# Mutating a nanobody against serine hydroxymethyltransferase

The target is serine hydroxymethyltransferase from an unclassified Bosea.

Target sequence, possibly a single domain: MPDKQAIEIPVVRVASVEVSGDPTHDSLITFSTEADTDVVLRLPPTVVAELEALLARASLEQAKRLPKQ

Starting nanobody, numbered sequentially: EVQLLESGGGLVQPGGSLRLSCAASGRTSSIKRMGWFRQAPGKGREFVATIRWSGGTTYYGDSVKGRFTISRDNSKNTAYLQMNSLRAEDTAVYYCAATTEYPIYIDSADSYDYWGQGTQVTVSS

Computed backbone of the complex, before any changes:
């Protein structure tokens, strides 16, 4: 069985998020890097939903550990 | 601002090919996306294809995927639509469109601020 390896790509900004009017189609997220190459992720709708959920949970957990104002 | 001029339309037999061009002029450095829409007689405007100016990533309407190819030439500020395996259903006026902001919906006509006057494509035996 092949070992999976991670690719770490340092990104500096989310350059764009672009979607289809058809909710069954892929979305595109473009990240800028310090190099001359951008990174584009093509995400099926289920993956977009998973990403949204995981990001929201991570943000909520971080907020629990910050000093309250 | 941005002006768009289409060319390359015409009459072609089914199974044939055509290449449309869309030359941009004016403040072309602001262009983020260019795309093609079409309108057949008695129908609404249908999304055909779009290309991100930076990076050249493409996206196609379901009815043309696999038959049409969008491309661009940055040095000429020109987008192209190569149309292969043409069918009668492809008969329409083809409009070039551009936007100077990254749109939320890349396949919606509302996302594009600049439009050409259109070029007729007729596929007939």

All structures and binding effects here are computed, and none has been tested experimentally.

## 1. R33L and D107G

Problem: The nanobody's R33, in CDR1, forms a salt bridge with target E18. Its D107, in CDR3, hydrogen-bonds to target S20 and the G21 backbone. Do R33L and D107G strengthen or weaken the predicted grip?

Solution: They weaken it greatly, and the design cannot be placed reliably on the target. Both mutations remove polar anchors, so either could be responsible. The starting design remains the parent.

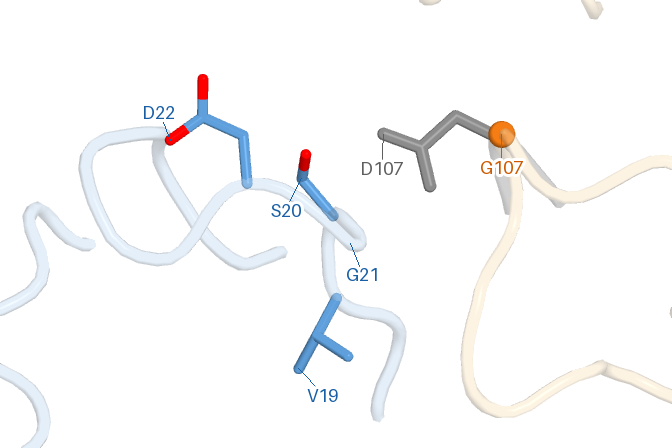
D107G is overlaid on the parent's pose near target V19 to D22, with the old side chain gray, the new one orange and target residues blue. The close-ups each come from a single predicted structure, whose polar contacts are dashed; the discussion ignores those that don't recur across predictions.

## 2. R52L

Problem: In CDR2, R52 forms salt bridges with target E18 and D38, hydrogen-bonds to S16 and rests against T30. In which direction does R52L push predicted binding?

Solution: Upward, and this design becomes the parent. L52 only grazes target T30 and V40, while binder Y59 shifts from target S20 and H25 toward L28. The contacts don't readily explain the gain. Perhaps a compact hydrophobic residue suits this strand surface better than a long, charged one.

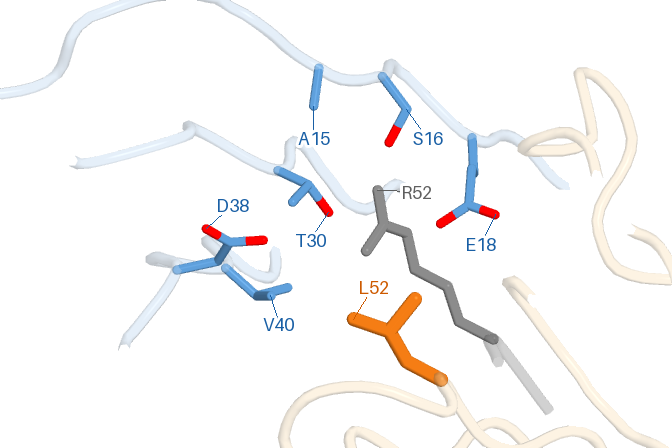
R52L is shown with target S16, E18, T30, D38 and V40.

## 3. I106M

Problem: I106, in CDR3, lies against target E18 and pairs backbone to backbone with V19. Does I106M give the target a stronger predicted partner?

Solution: Yes, a stronger one, and it is carried forward. M106 keeps those contacts and adds side-chain contact with target V19 and L28, probably because unbranched methionine reaches farther. Binder L52 settles onto target V40, and binder Y59 trades target D26 and L28 for hydrogen bonds to S20 and H25.

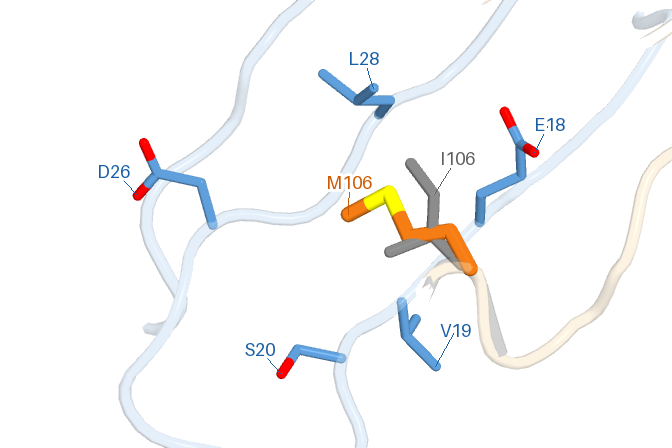
I106M is shown with target E18, V19 and L28.

## 4. S54R and M106L

Problem: S54, in CDR2, hydrogen-bonds to target D38, and M106 touches target E18, V19 and L28. Do S54R and M106L tighten or loosen the modelled grip?

Solution: They tighten it, giving a new parent. R54 forms a salt bridge with target D38 and hydrogen-bonds to the D36 backbone. L106 keeps target E18, L28 and the V19 backbone pairing, and binder Y59 returns to target D26 and L28. A positive charge plausibly suits the acidic patch, but neither mutation can be credited alone.

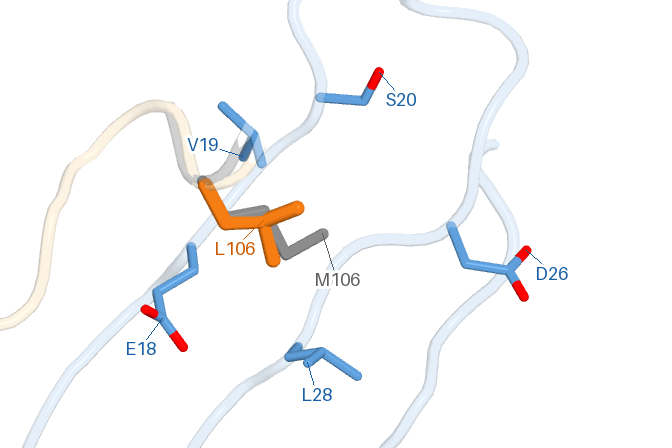
M106L is shown with target E18, V19 and L28.

## 5. Y105V and L106I

Problem: Y105, in CDR3, covers target V19, S20 and G21, while L106 touches target E18 and L28. Which way do Y105V and L106I move predicted binding?

Solution: Sharply downward, so the parent stays. V105 makes only faint contact with that target loop, and I106 misses target L28. Both losses of packing may contribute.

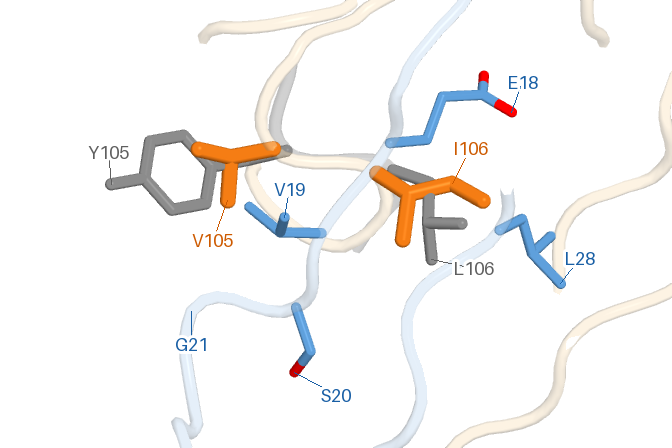
Y105V and L106I are shown with target E18 to G21 and L28.

## 6. Y102G

Problem: Y102, in CDR3, leans on target S16. Is the Y102G design expected to be a stronger partner than the parent?

Solution: No, a weaker one, and it is dropped. G102 has no lasting target contact, and binder L52 loses target V40. Glycine removes the ring's packing and may also loosen CDR3.

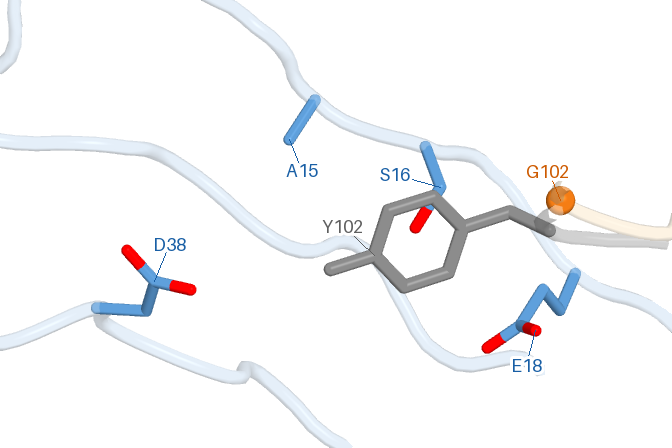
Y102G is shown with target A15, S16, E18 and D38.

## 7. T58R and L106Y

Problem: T58, in CDR2, makes a backbone hydrogen bond with target R42, and L106 sits against target E18 and L28. Do T58R and L106Y strengthen or weaken the computed grip?

Solution: They weaken it greatly, and neither is kept. R58 loses the bond, possibly repelled by target R42. Y106 gains packing with target V19 and S20 and a hydrogen bond to the D26 backbone, but gives up L28. Either mutation could account for the drop.

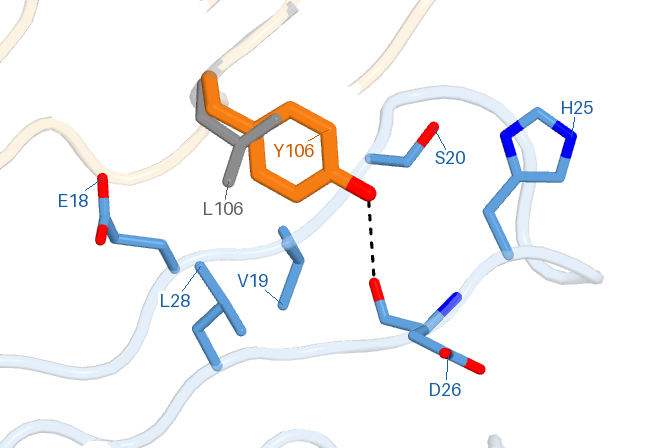
L106Y is shown with target E18, V19, S20, D26 and L28.

## 8. Y105V and L106N

Problem: Y105 lies along target V19 to G21, and L106 contacts target E18 and L28. Where do Y105V and L106N take predicted binding?

Solution: Far downward, leaving the parent in place. V105 again hardly reaches the loop. N106 hydrogen-bonds to target E18 but loses L28, and that polar bond seems unable to replace the packing lost across the two positions.

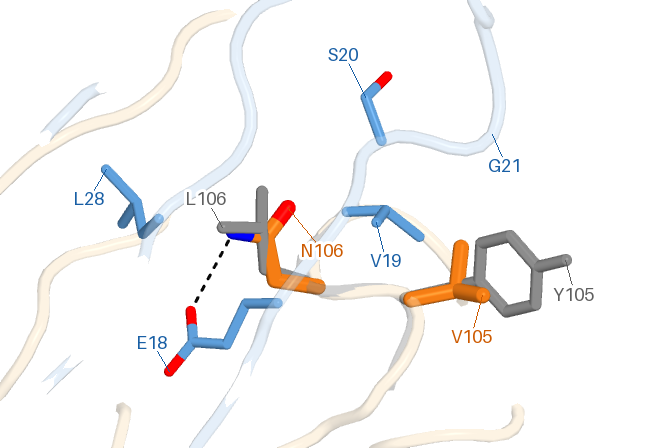
Y105V and L106N are shown with target E18 to G21 and L28.

## 9. P103L

Problem: P103, in CDR3, rests against target E18. Does P103L make a stronger partner in the prediction?

Solution: No, a much weaker one, and proline stays. L103 replaces that packing with a backbone hydrogen bond to target E18, and binder L52 loses target V40. Proline's rigid ring probably helps shape CDR3 for pairing with the target.

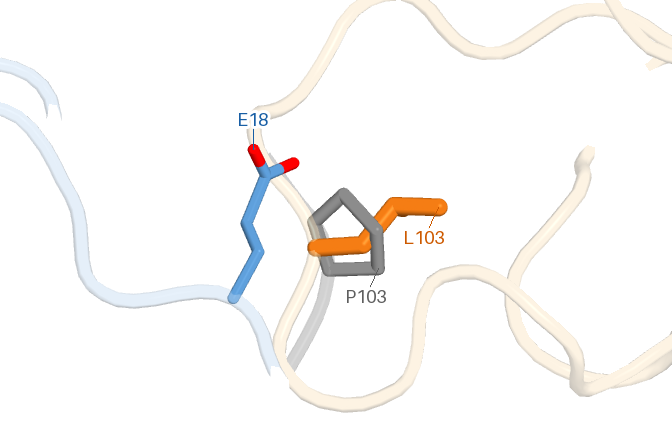
P103L is shown with target E18.

## 10. D107E

Problem: D107 nestles against target S20, hydrogen-bonding to it and to the G21 backbone. Does D107E help or hurt the predicted grip?

Solution: It hurts it badly and is discarded. E107 keeps target S20 and gains a hydrogen bond to H25, but loses the one to G21. The charge is the same, so length is the likely cause: an extra carbon may carry the carboxylate past the loop backbone.

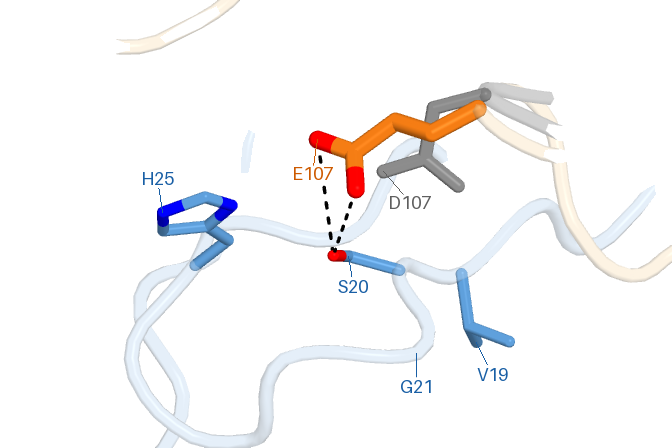
D107E is shown with target S20, G21 and H25.

## 11. R33P

Problem: R33 pairs its positive charge with target E18. In which direction does R33P push computed binding?

Solution: Steeply downward, with no dependable binding position, so the parent stands. Together with design 1, this suggests that the salt bridge is an anchor, although proline could also distort the binder's backbone.

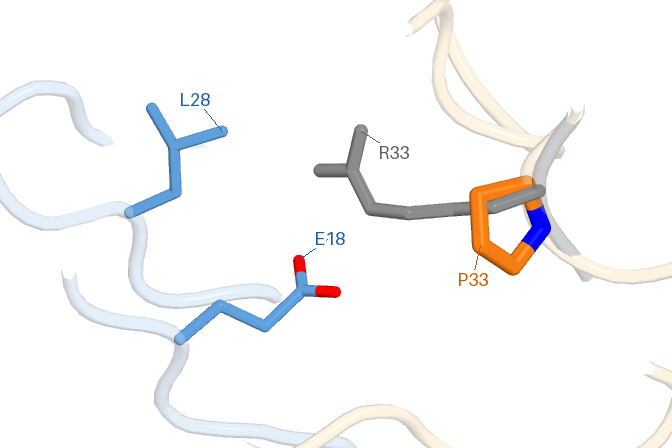
R33P is overlaid on the parent's pose near target E18 and L28.

## 12. L106F

Problem: L106 fits against target E18 and L28. Does L106F offer the target a stronger predicted partner?

Solution: No, a far weaker one, and leucine stays. F106 keeps target E18 and the backbone pairing but, like tyrosine, touches V19 and S20 instead of L28. This single mutation suggests that a rigid ring cannot reach L28 as leucine and methionine do.

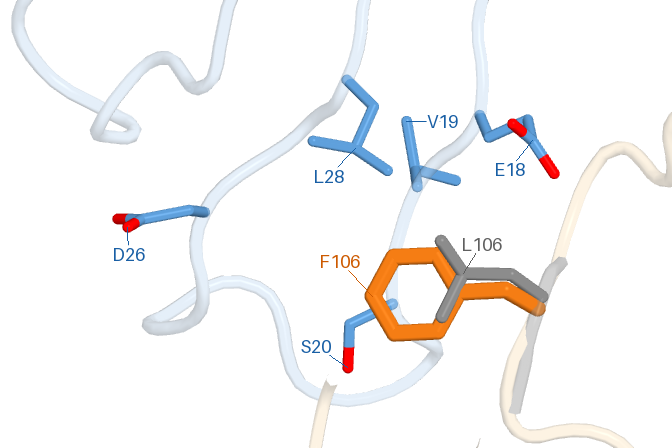
L106F is shown with target E18, V19, S20 and L28.

## 13. Y105T and L106F

Problem: Y105 spans target V19 to G21, and L106 meets target E18 and L28. Do Y105T and L106F strengthen or weaken the modelled grip?

Solution: They weaken it greatly and are rejected. T105 only brushes the loop, and F106 again misses target L28. Since L106F is very costly alone, this says little about threonine.

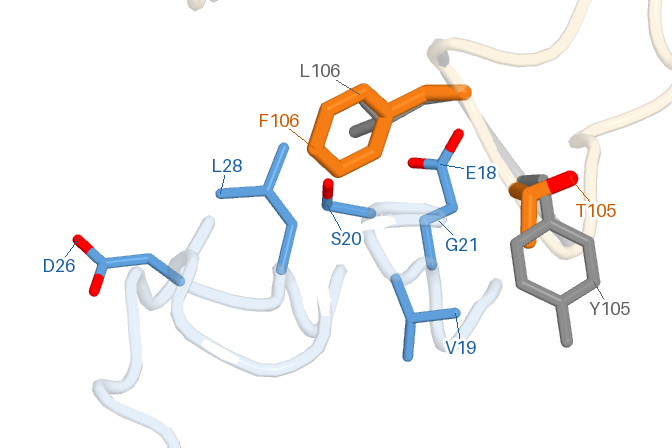
Y105T and L106F are shown with target E18 to G21 and L28.

## 14. T57V and Y59I

Problem: In CDR2, T57 touches target V40, while Y59 lies against target D26 and L28 and hydrogen-bonds to the D26 backbone. Which way do T57V and Y59I shift predicted binding?

Solution: Downward, so the parent is retained. V57 keeps target V40 and adds L28, whereas I59 keeps only L28. Losing target D26 may outweigh the added hydrophobic contact, though the two effects are not separated.

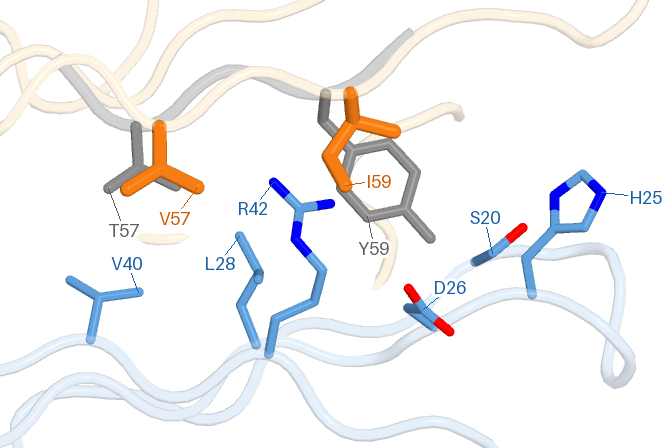
T57V and Y59I are shown with target D26, L28 and V40.

## 15. L52G

Problem: L52 sits against target V40. Is L52G expected to yield a stronger partner?

Solution: No, a much weaker one, and it is set aside. G52 makes no consistent contact, and binder Y59 slips from target L28 toward S20. Leucine apparently fills useful space, so the gain from R52L probably involved more than removing arginine.

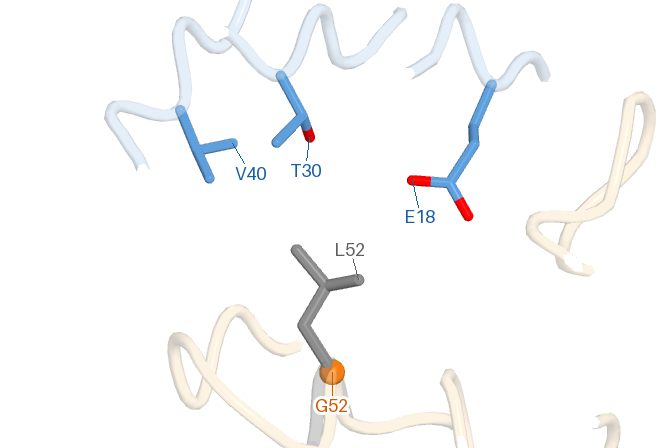
L52G is shown with target E18, T30 and V40.

## 16. R33I and Y102Q

Problem: R33 forms its salt bridge with target E18, and Y102 touches target S16. Do R33I and Y102Q firm up or loosen the predicted grip?

Solution: They loosen it severely, and the parent stays. As with every design lacking R33, no reliable binding position emerges. That points to the lost salt bridge, although Y102Q may contribute.

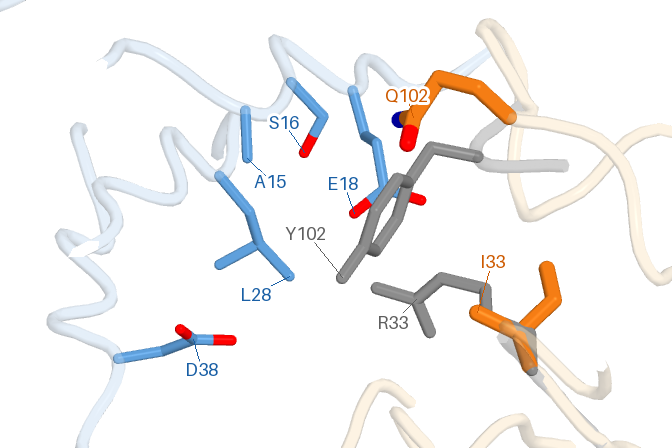
R33I and Y102Q are overlaid on the parent's pose near target S16 and E18.

## 17. Y59W

Problem: Y59 contacts target D26 and L28 and hydrogen-bonds to the D26 backbone. In which direction does Y59W push predicted binding?

Solution: Downward, and tyrosine stays. W59 still touches target D26 and L28 and also reaches R42, but the hydrogen bond is gone. As with isoleucine, the missing hydroxyl may matter more than any extra packing.

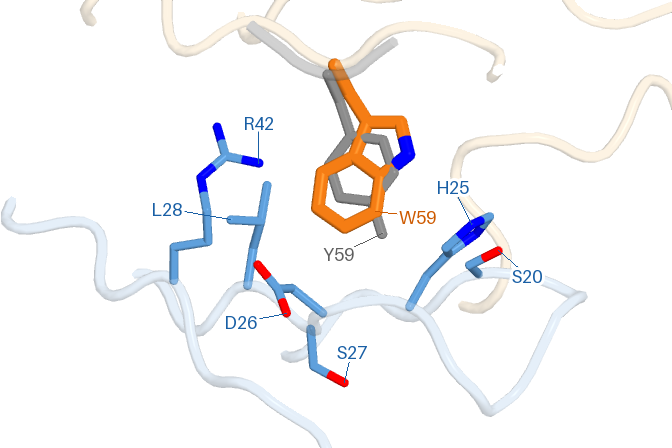
Y59W is shown with target D26, L28 and R42.

## The resulting nanobody

The best design is design 4, which differs from the start by R52L, S54R and I106L. Its predicted binding is far better than the starting nanobody's, and its modelled interface carries moderate confidence.

Final sequence: EVQLLESGGGLVQPGGSLRLSCAASGRTSSIKRMGWFRQAPGKGREFVATILWRGGTTYYGDSVKGRFTISRDNSKNTAYLQMNSLRAEDTAVYYCAATTEYPIYLDSADSYDYWGQGTQVTVSS

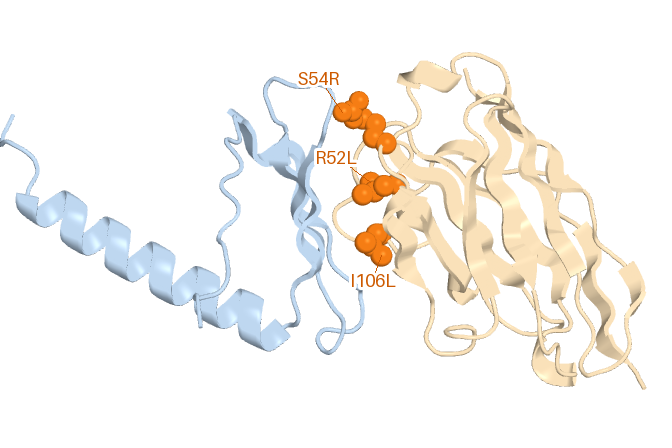
The final complex is shown with the target pale blue, the binder pale orange and the mutated side chains as orange spheres.

## What this target wants

The predictions favor a binder that offers arginine at position 33 to target E18 and pairs the backbone of positions 104 and 106 with target V19. Around that pairing, they favor an aromatic ring at 102, rigid proline at 103 and short, acidic aspartate at 107. Position 106 does best with leucine or methionine, which reach target L28. Tyrosine at 105 covers target V19 to G21, though it was never changed alone.

In CDR2, they favor leucine at 52 against target V40 and a hydrogen-bonding tyrosine at 59 beside target D26 and L28. The best design also has T58 bonded to target R42 and R54 facing target D36 and D38, but neither was tested in isolation.

The changes to avoid, by these predictions, are removing R33, placing glycine at 52 or 102, swapping P103 for leucine, lengthening D107, putting tryptophan at 59, and using aromatic rings at 106. Small residues at 105 and asparagine at 106 are also suspect.